# Reshaping a minibinder against a response regulator

The target is a response regulator from Hyphomicrobiales, possibly a single domain of the full protein. Its binding site combines a helical face, carrying both hydrophobic and acidic side chains, with neighbouring loops.

Target sequence: MEERPIILVVEVAETIKELIGDALTEGGYQPAIVASVHEAVTLLQSGQANYRALVIDIYPTDSMNGWEAARKARKIAPDLPVLYITAGAGNEWRSQGVPSSVLLQKPFALAQLVTAVSQFLITASAPPRAP

Starting 91-residue minibinder: SKKEKKEAEERKKKLMKIVKELSKELEKLRELVENQEISKEVERVLELVSLAIAWIEGADDKYTDKLLNFGEKVLEKIKELNKKVEEKLSQ

Predicted structure:
């Protein structure tokens, strides 16, 4: 029985949850969408699921929770790939983003989101696929 | 079938109408807040509208009904916000 890679998605707006979830599902992933940093940290600490990437929605006027969430996640899982989504300029990401993270600026296409996640899993931690 | 093709064309027409309305409301909001400090509410709606336009214009047909629902919700949000902002500025 093969497990679909589980993608932890944090603090996306309620209005976009369904479409983000559907896009990830169509891309071959299992989305786990949570509303808060606390929920995300609890899930990571539980060890009951192997999360293969973290997607965090960053709002420039309220950004510090998102930056801190990724830092907490990396303390729990040091190699966890992190994708930030934001409308802001990349300057804050350069100073606040965790190492080796990726930024996806709004507006983006749903296919761009799925591609970004897939590239993480190919390069970061997924077992090699036999040709 | 001819019925399925006609229904698909009608859904695409609705989506394009929503994009046109979203673009109109977006430009209106940007003008209203041009020289203002942007609130959290305005920021969130501007981002949501930009995403809605991008997703509808780039859509795979399989998301059409969900994009109609999403686009209509976002359109309602920005129309309501524009009304609030106009009322505040007229005070």
């Amino acid at each position: 029985m093969e497990e679909r890679p589980i993608i932890l998605v944090v603090e996306v707006a309620e209005t976009i949850k369904e479409l983000i979830g559907d896009a990830l599902t169509e891309g071959g992933y299992q989305p786990a969408i949570v509303a808060s940093v606390h929920e995300a940290v609890t899930l990571l600490q539980s060890g009951q699921a192997n999360y293969r990437a973290l997607v965090i929605d960053i709002y420039p006027t309220d950004s510090m929770n998102g930056w801190e969430a990724a830092r907490k996640a990396r303390k729990i899982a040091p190699d966890l790939p992190v994708l930030y989504i934001t409308a802001g300029a990349g300057n804050e990401w350069r100073s606040q983003g965790v190492p080796s993270s990726v930024l996806l600026q709004k507006p983006f296409a749903l296919a761009q989101l799925v591609t970004a996640v897939s590239q993480f899993l190919i390069t970061a931690s997924a077992p090699p696929r036999a040709p | 079938s001819k019925k399925e093709k006609k229904e698909a064309e009608e859904r695409k027409k609705k989506l394009m109408k929503i994009v046109k309305e979203l673009s109109k409301e977006l430009e209106k909001l940007r003008e209203l807040v041009e020289n203002q400090e942007i609130s959290k509410e305005v920021e969130r709606v501007l981002e949501l509208v930009s995403l809605a336009i991008a997703w509808i214009e780039g859509a795979d047909d399989k998301y059409t009904d969900k994009l109609l629902n999403f686009g209509e919700k976002v359109l309602e949000k920005i129309k309501e916000l524009n009304k609030k902002v106009e009322e505040k500025l007229s005070q």

Every structure and binding effect described here is computed rather than measured.

Initially, binder helix 2 runs past target Tyr59, Thr61 and the Lys106–Phe108 loop. Binder helix 3 and the loop before it face the target helix spanning Thr15 to Glu26. Each round makes swaps in the current lead, the best binder so far, and they carry forward only if the variant takes its place.

## The target helix and neighbouring loops

What happens with Lys62Gly in the binder loop and Phe70Trp in helix 3? Predicted affinity is far lower. Glycine gives up the salt bridge to target Glu26. Trp70 still lies against target Ile16 and Leu19, and hydrogen-bonds to the Thr15 backbone. The lost charge pair, a looser loop or the bulkier ring could each be responsible.

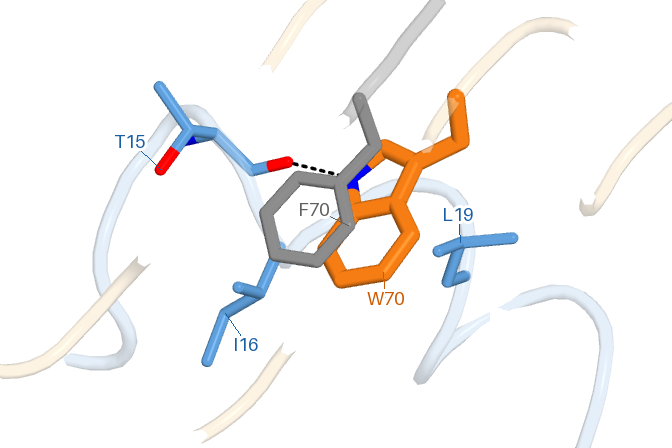
Phe70Trp beside target Thr15, Ile16 and Leu19, with the old side chain gray, the new one orange and target residues blue. Only one of the repeated predictions is pictured each time, with dashes for its possible hydrogen bonds; the text follows the consensus of the predictions, so the two can differ.

How does helix 2 take Arg44Asn with Leu48Tyr? Predicted binding is reduced. Arginine rested on target Tyr59, which the shorter asparagine hardly reaches. Tyr48 leaves target Thr15 for Ala13 and Ile16 and hydrogen-bonds to Tyr59, while binder Glu43 loses its hold on target Thr61. The new contacts apparently do not repay the losses.

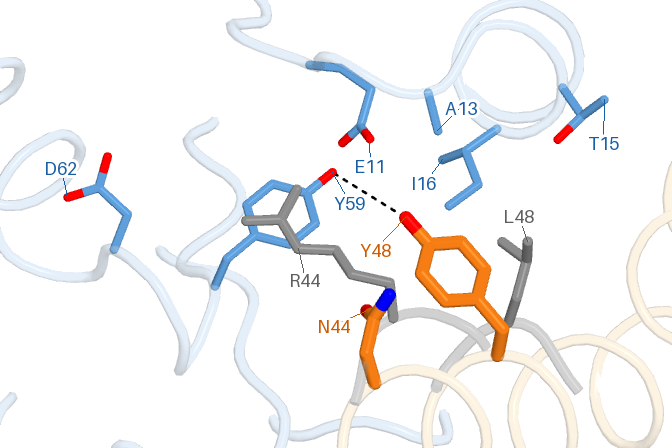
Leu48Tyr and Arg44Asn among target residues including Ala13, Thr15, Ile16 and Tyr59.

What do Glu43Ala and Trp55Met do in the same helix? They are expected to reduce affinity. Alanine loses contact with target Pro60 and the hydrogen bonds to Thr61. Trp55 covered a hydrophobic patch including target Ile16, Leu19 and Ile20, and hydrogen-bonded to the Phe108 backbone. Methionine touches only Phe108 and Leu110, without that bond. Either loss could matter.

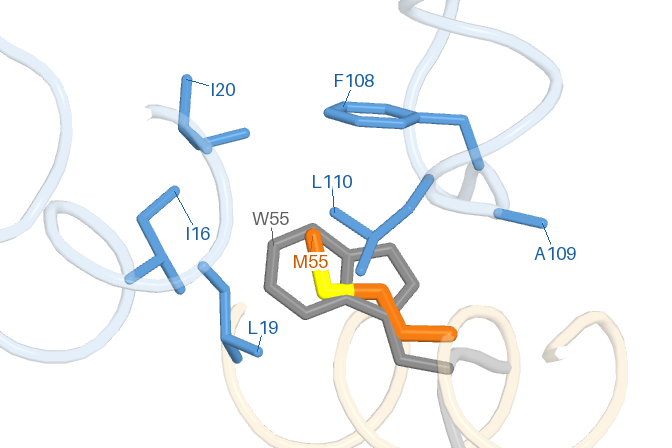
Trp55Met with target Ile16, Leu19, Ile20, Phe108, Ala109 and Leu110.

How does Leu51Asp in helix 2 fare alongside Tyr63Met in the loop? The pair is inferior by the score. Leu51 lay along target Lys106, Pro107 and Phe108, whereas aspartate keeps only Lys106, forming a salt bridge. Met63 loses tyrosine's contact with target Leu19. A new charge pair may be poor compensation for this nonpolar packing.

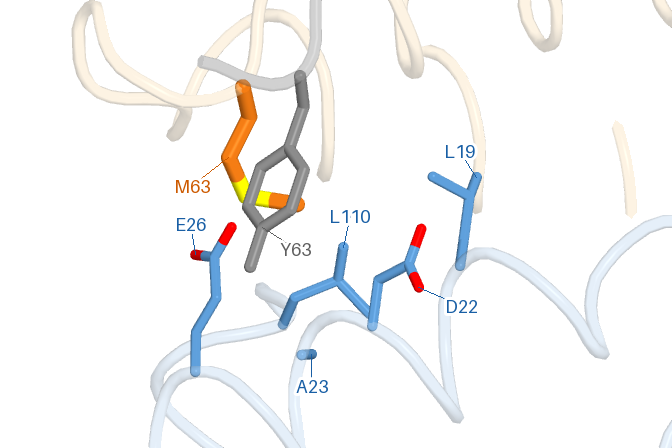
Tyr63Met with target Leu19, Asp22, Ala23, Glu26 and Leu110.

What follows from Leu48Gln in helix 2 and Lys66Asn in helix 3? Predicted binding is greatly reduced. The salt bridges from Lys66 to target Glu18 and Asp22 give way to a hydrogen bond with Asp22, probably a poorer match for this acidic surface. Gln48 also only grazes target Thr15, and binder Glu43 again leaves target Thr61, so the cost cannot be assigned to either swap.

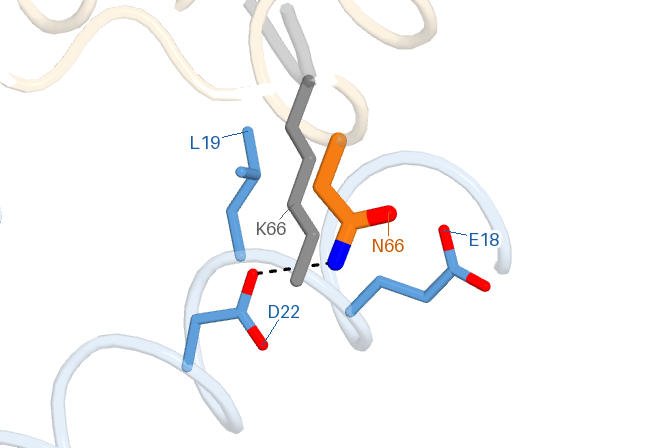
Lys66Asn with target Glu18, Leu19 and Asp22.

What is the effect of Leu67Tyr and Lys77Leu, both in helix 3? Predicted binding is essentially unchanged. Tyrosine sits on target Leu19 as leucine did, and position 77 only skims target Thr15 either way. The larger ring finds no new partner, and the current lead stays.

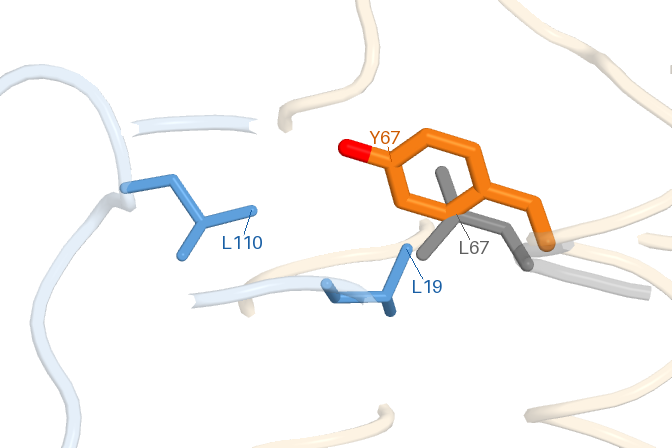
Leu67Tyr with target Leu19 and Leu110.

## Around the target's Lys106–Phe108 loop

Where do Arg44Lys and Glu47Ser in helix 2 leave the design? Predicted affinity is about the same. Lysine preserves the contact with target Tyr59. Glu47 touched target Tyr59 and Ala87 and formed a salt bridge with Lys106, while serine offers just a hydrogen bond to Lys106. That may suffice here, though neither swap is kept.

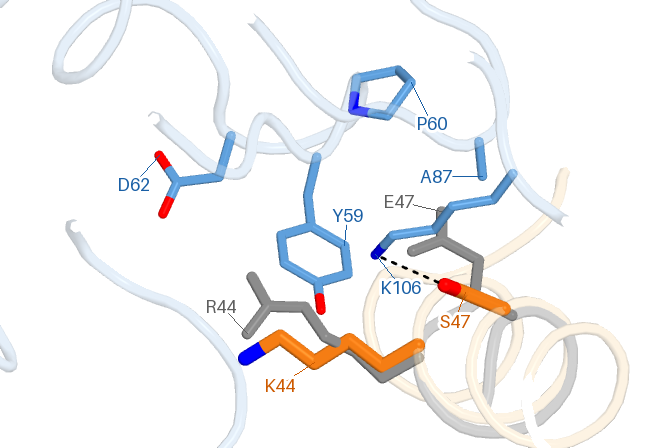
Glu47Ser and Arg44Lys among target residues including Tyr59, Ala87 and Lys106.

And if Arg44Lys comes with Ala54Leu, further along helix 2? The variant is roughly level by the score, so the current lead stands. Lys44 again meets target Tyr59, and Leu54 settles onto target Pro107 and Phe108, which alanine only brushed. However, binder Leu51 and Trp55 lose target Lys106 and Ala109 respectively, perhaps cancelling any gain.

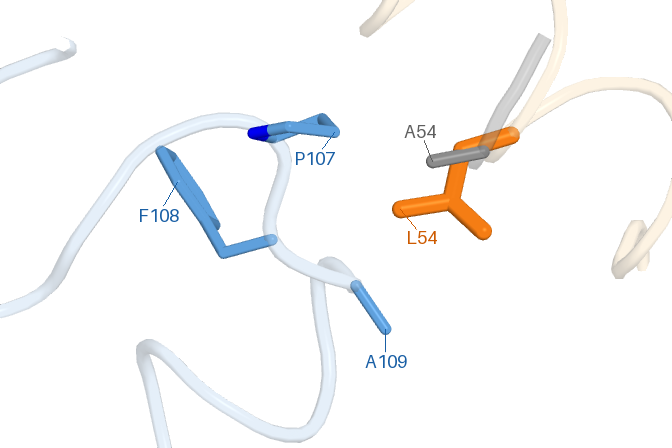
Ala54Leu with target Pro107, Phe108 and Ala109.

What comes of Leu51Gln in helix 2 with Phe70Leu in helix 3? Predicted binding is improved, and this variant becomes the current lead. Gln51 gives up target Lys106 but stays on Pro107 and Phe108, adding a hydrogen bond to the Phe108 backbone. Longer than aspartate and uncharged, glutamine seems able to combine packing with a polar bond. Leu70 retains phenylalanine's contacts with target Thr15, Ile16 and Leu19, and binder Lys66 now reaches Leu19 too. Either swap may supply the benefit.

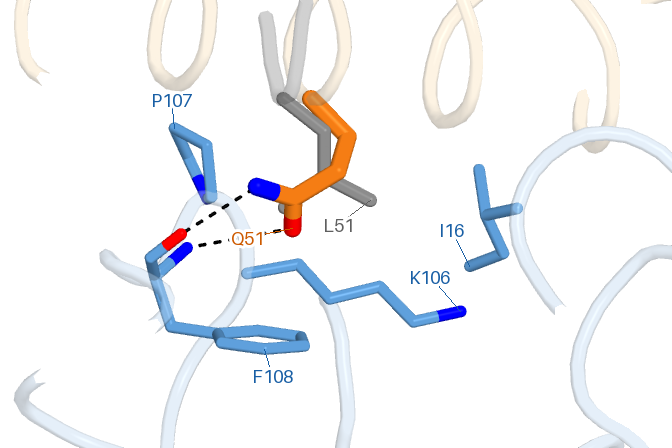
Leu51Gln with target Ile16, Lys106, Pro107 and Phe108.

## The binder loop and the hydrophobic patch

How does the binder loop respond to Asp60Gly and Tyr63Phe? Predicted affinity is lower. Tyr63 touched target Leu19 and Leu110 and hydrogen-bonded to Glu26. Phenylalanine loses that bond but extends its packing to Asp22, Ala23 and Glu26. Position 60 has no lasting target contact either way, so the contacts leave the drop unexplained, although glycine might loosen the loop.

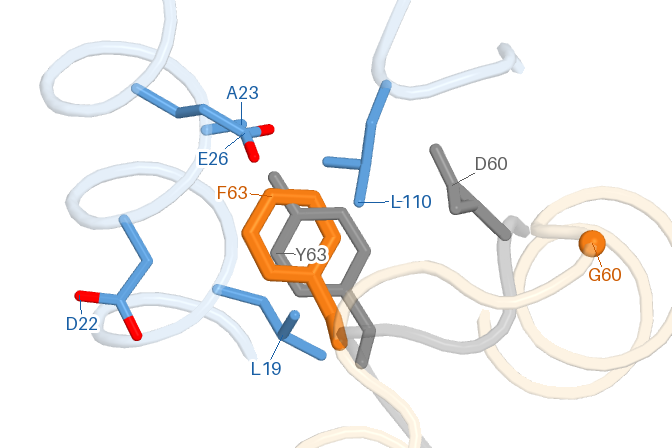
Tyr63Phe and Asp60Gly with target Leu19, Asp22, Ala23, Glu26 and Leu110.

What if Tyr63Phe is paired with Trp55Met in helix 2? Together they are expected to enhance affinity, and both join the current lead. Phe63 again trades its hydrogen bond for broader packing. Met55 holds target Ile16, Phe108 and Leu110, giving up Leu19, Ile20 and the bond to the Phe108 backbone.

Both swaps appeared earlier in variants with lower predicted affinity, so context matters. Binder Gln51 now bonds to that backbone and Phe63 covers target Leu19, which may make tryptophan dispensable. The earlier companion swaps, Glu43Ala and Asp60Gly, are also absent.

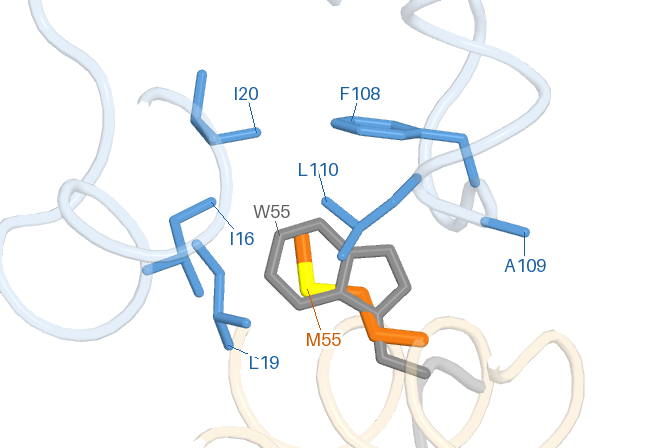
Trp55Met among target residues including Ile16, Leu19, Phe108 and Leu110.

## The rim and outer surface

What do Glu43Asp and Ser50Pro bring to helix 2? The variant is far inferior by the score. Position 43 loses what is by now only a faint contact with target Thr61, and position 50 brushes target Pro107 before and after. Such small changes hardly explain the result. A plausible cause is proline, which lacks the backbone NH needed for hydrogen bonding within a helix.

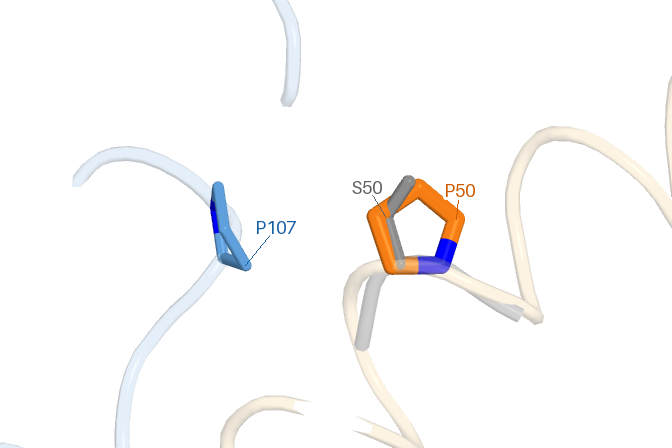
Ser50Pro beside target Pro107.

How do Glu25Gln and Glu27Lys in helix 1 compare with the current lead? Predicted binding is about the same, and they are not retained. Neither position engages the target before or after, which probably explains why the shift in charge matters little.

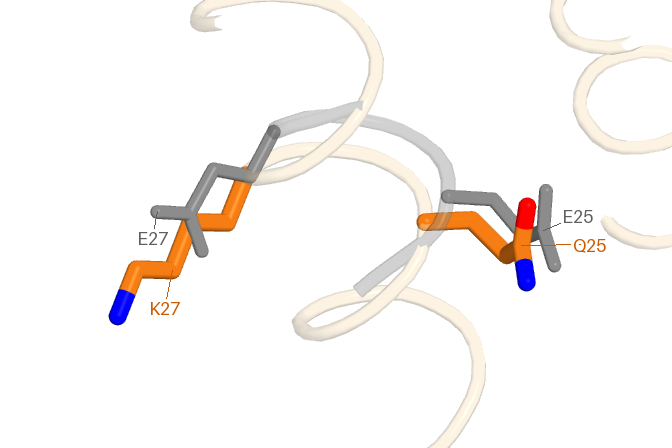
Glu25Gln and Glu27Lys, with no target residue near enough to draw.

What about Ser50Asp in helix 2 and Lys73Glu in helix 3? Predicted affinity holds roughly steady. Asp50 makes fuller contact with target Pro107, and Glu73 reaches target Thr15, where lysine had no stable partner. These added contacts seem to offer little, and the current lead remains.

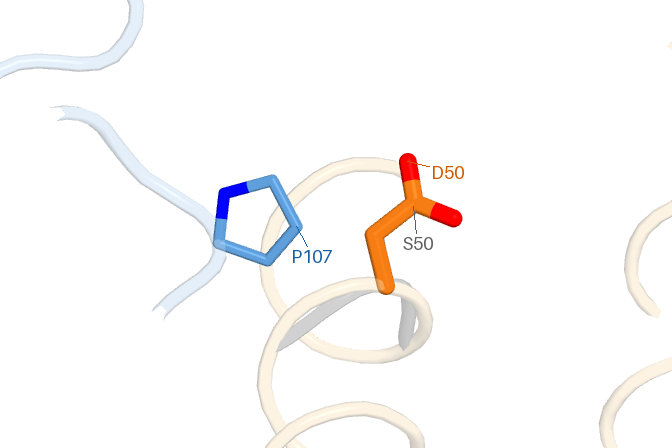
Ser50Asp beside target Pro107.

What results from Glu9Lys and Lys12Ile in helix 1? No appreciable change in affinity is expected, and neither is carried forward. Both positions stay off the target. Binder Arg44 regains contact with target Tyr59, without evident benefit.

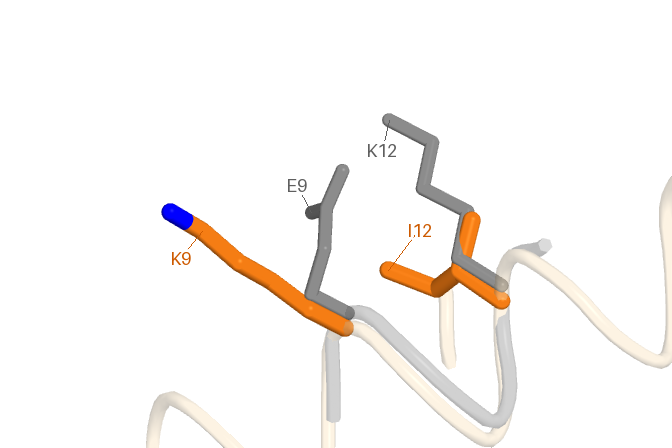
Glu9Lys and Lys12Ile, with no target residue near enough to draw.

How do Glu34Lys, in the loop after helix 1, and Lys77Glu in helix 3 fare? Predicted binding is practically unchanged, so the current lead is kept. Neither position contacts the target consistently with either charge, suggesting that both lie outside the working interface.

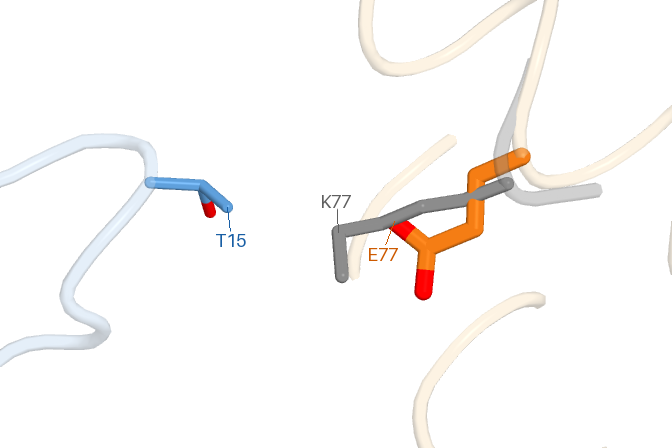
Lys77Glu with target Thr15.

## The whole interface

The best design carries Leu51Gln, Trp55Met, Tyr63Phe and Phe70Leu. Its predicted binding is far better than that of the starting design, and its interface is modelled with confidence.

Final sequence: SKKEKKEAEERKKKLMKIVKELSKELEKLRELVENQEISKEVERVLELVSQAIAMIEGADDKFTDKLLNLGEKVLEKIKELNKKVEEKLSQ

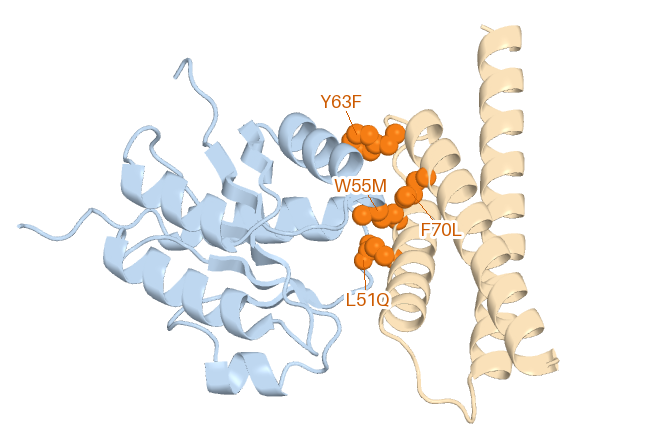
The final complex, with the target pale blue, the binder pale orange and side chains that differ from the start as orange spheres.

The predictions favor a hydrophobic centre made of binder Met55, Phe63, Leu67 and Leu70, which together cover target Ile16, Leu19, Phe108 and Leu110. Beside it, they favor a neutral glutamine at binder position 51 that both packs against the target loop and bonds to its backbone. Because the swaps came in pairs, the support is for these residues in combination.

Along the target's acidic Glu18, Asp22 and Glu26, the predictions favor keeping binder Lys62 and Lys66. They also favor binder Leu48 against target Thr15, while either glutamate or serine at binder position 47 can partner target Lys106. Extra bulk at binder positions 54 and 67 brings no predicted gain, nor do the charge changes tried away from the site. The binder changes to avoid, each seen only alongside another swap, are proline at 50, aspartate at 51, glycine at 60 or 62, tryptophan at 70, and replacement of Leu48 or Lys66.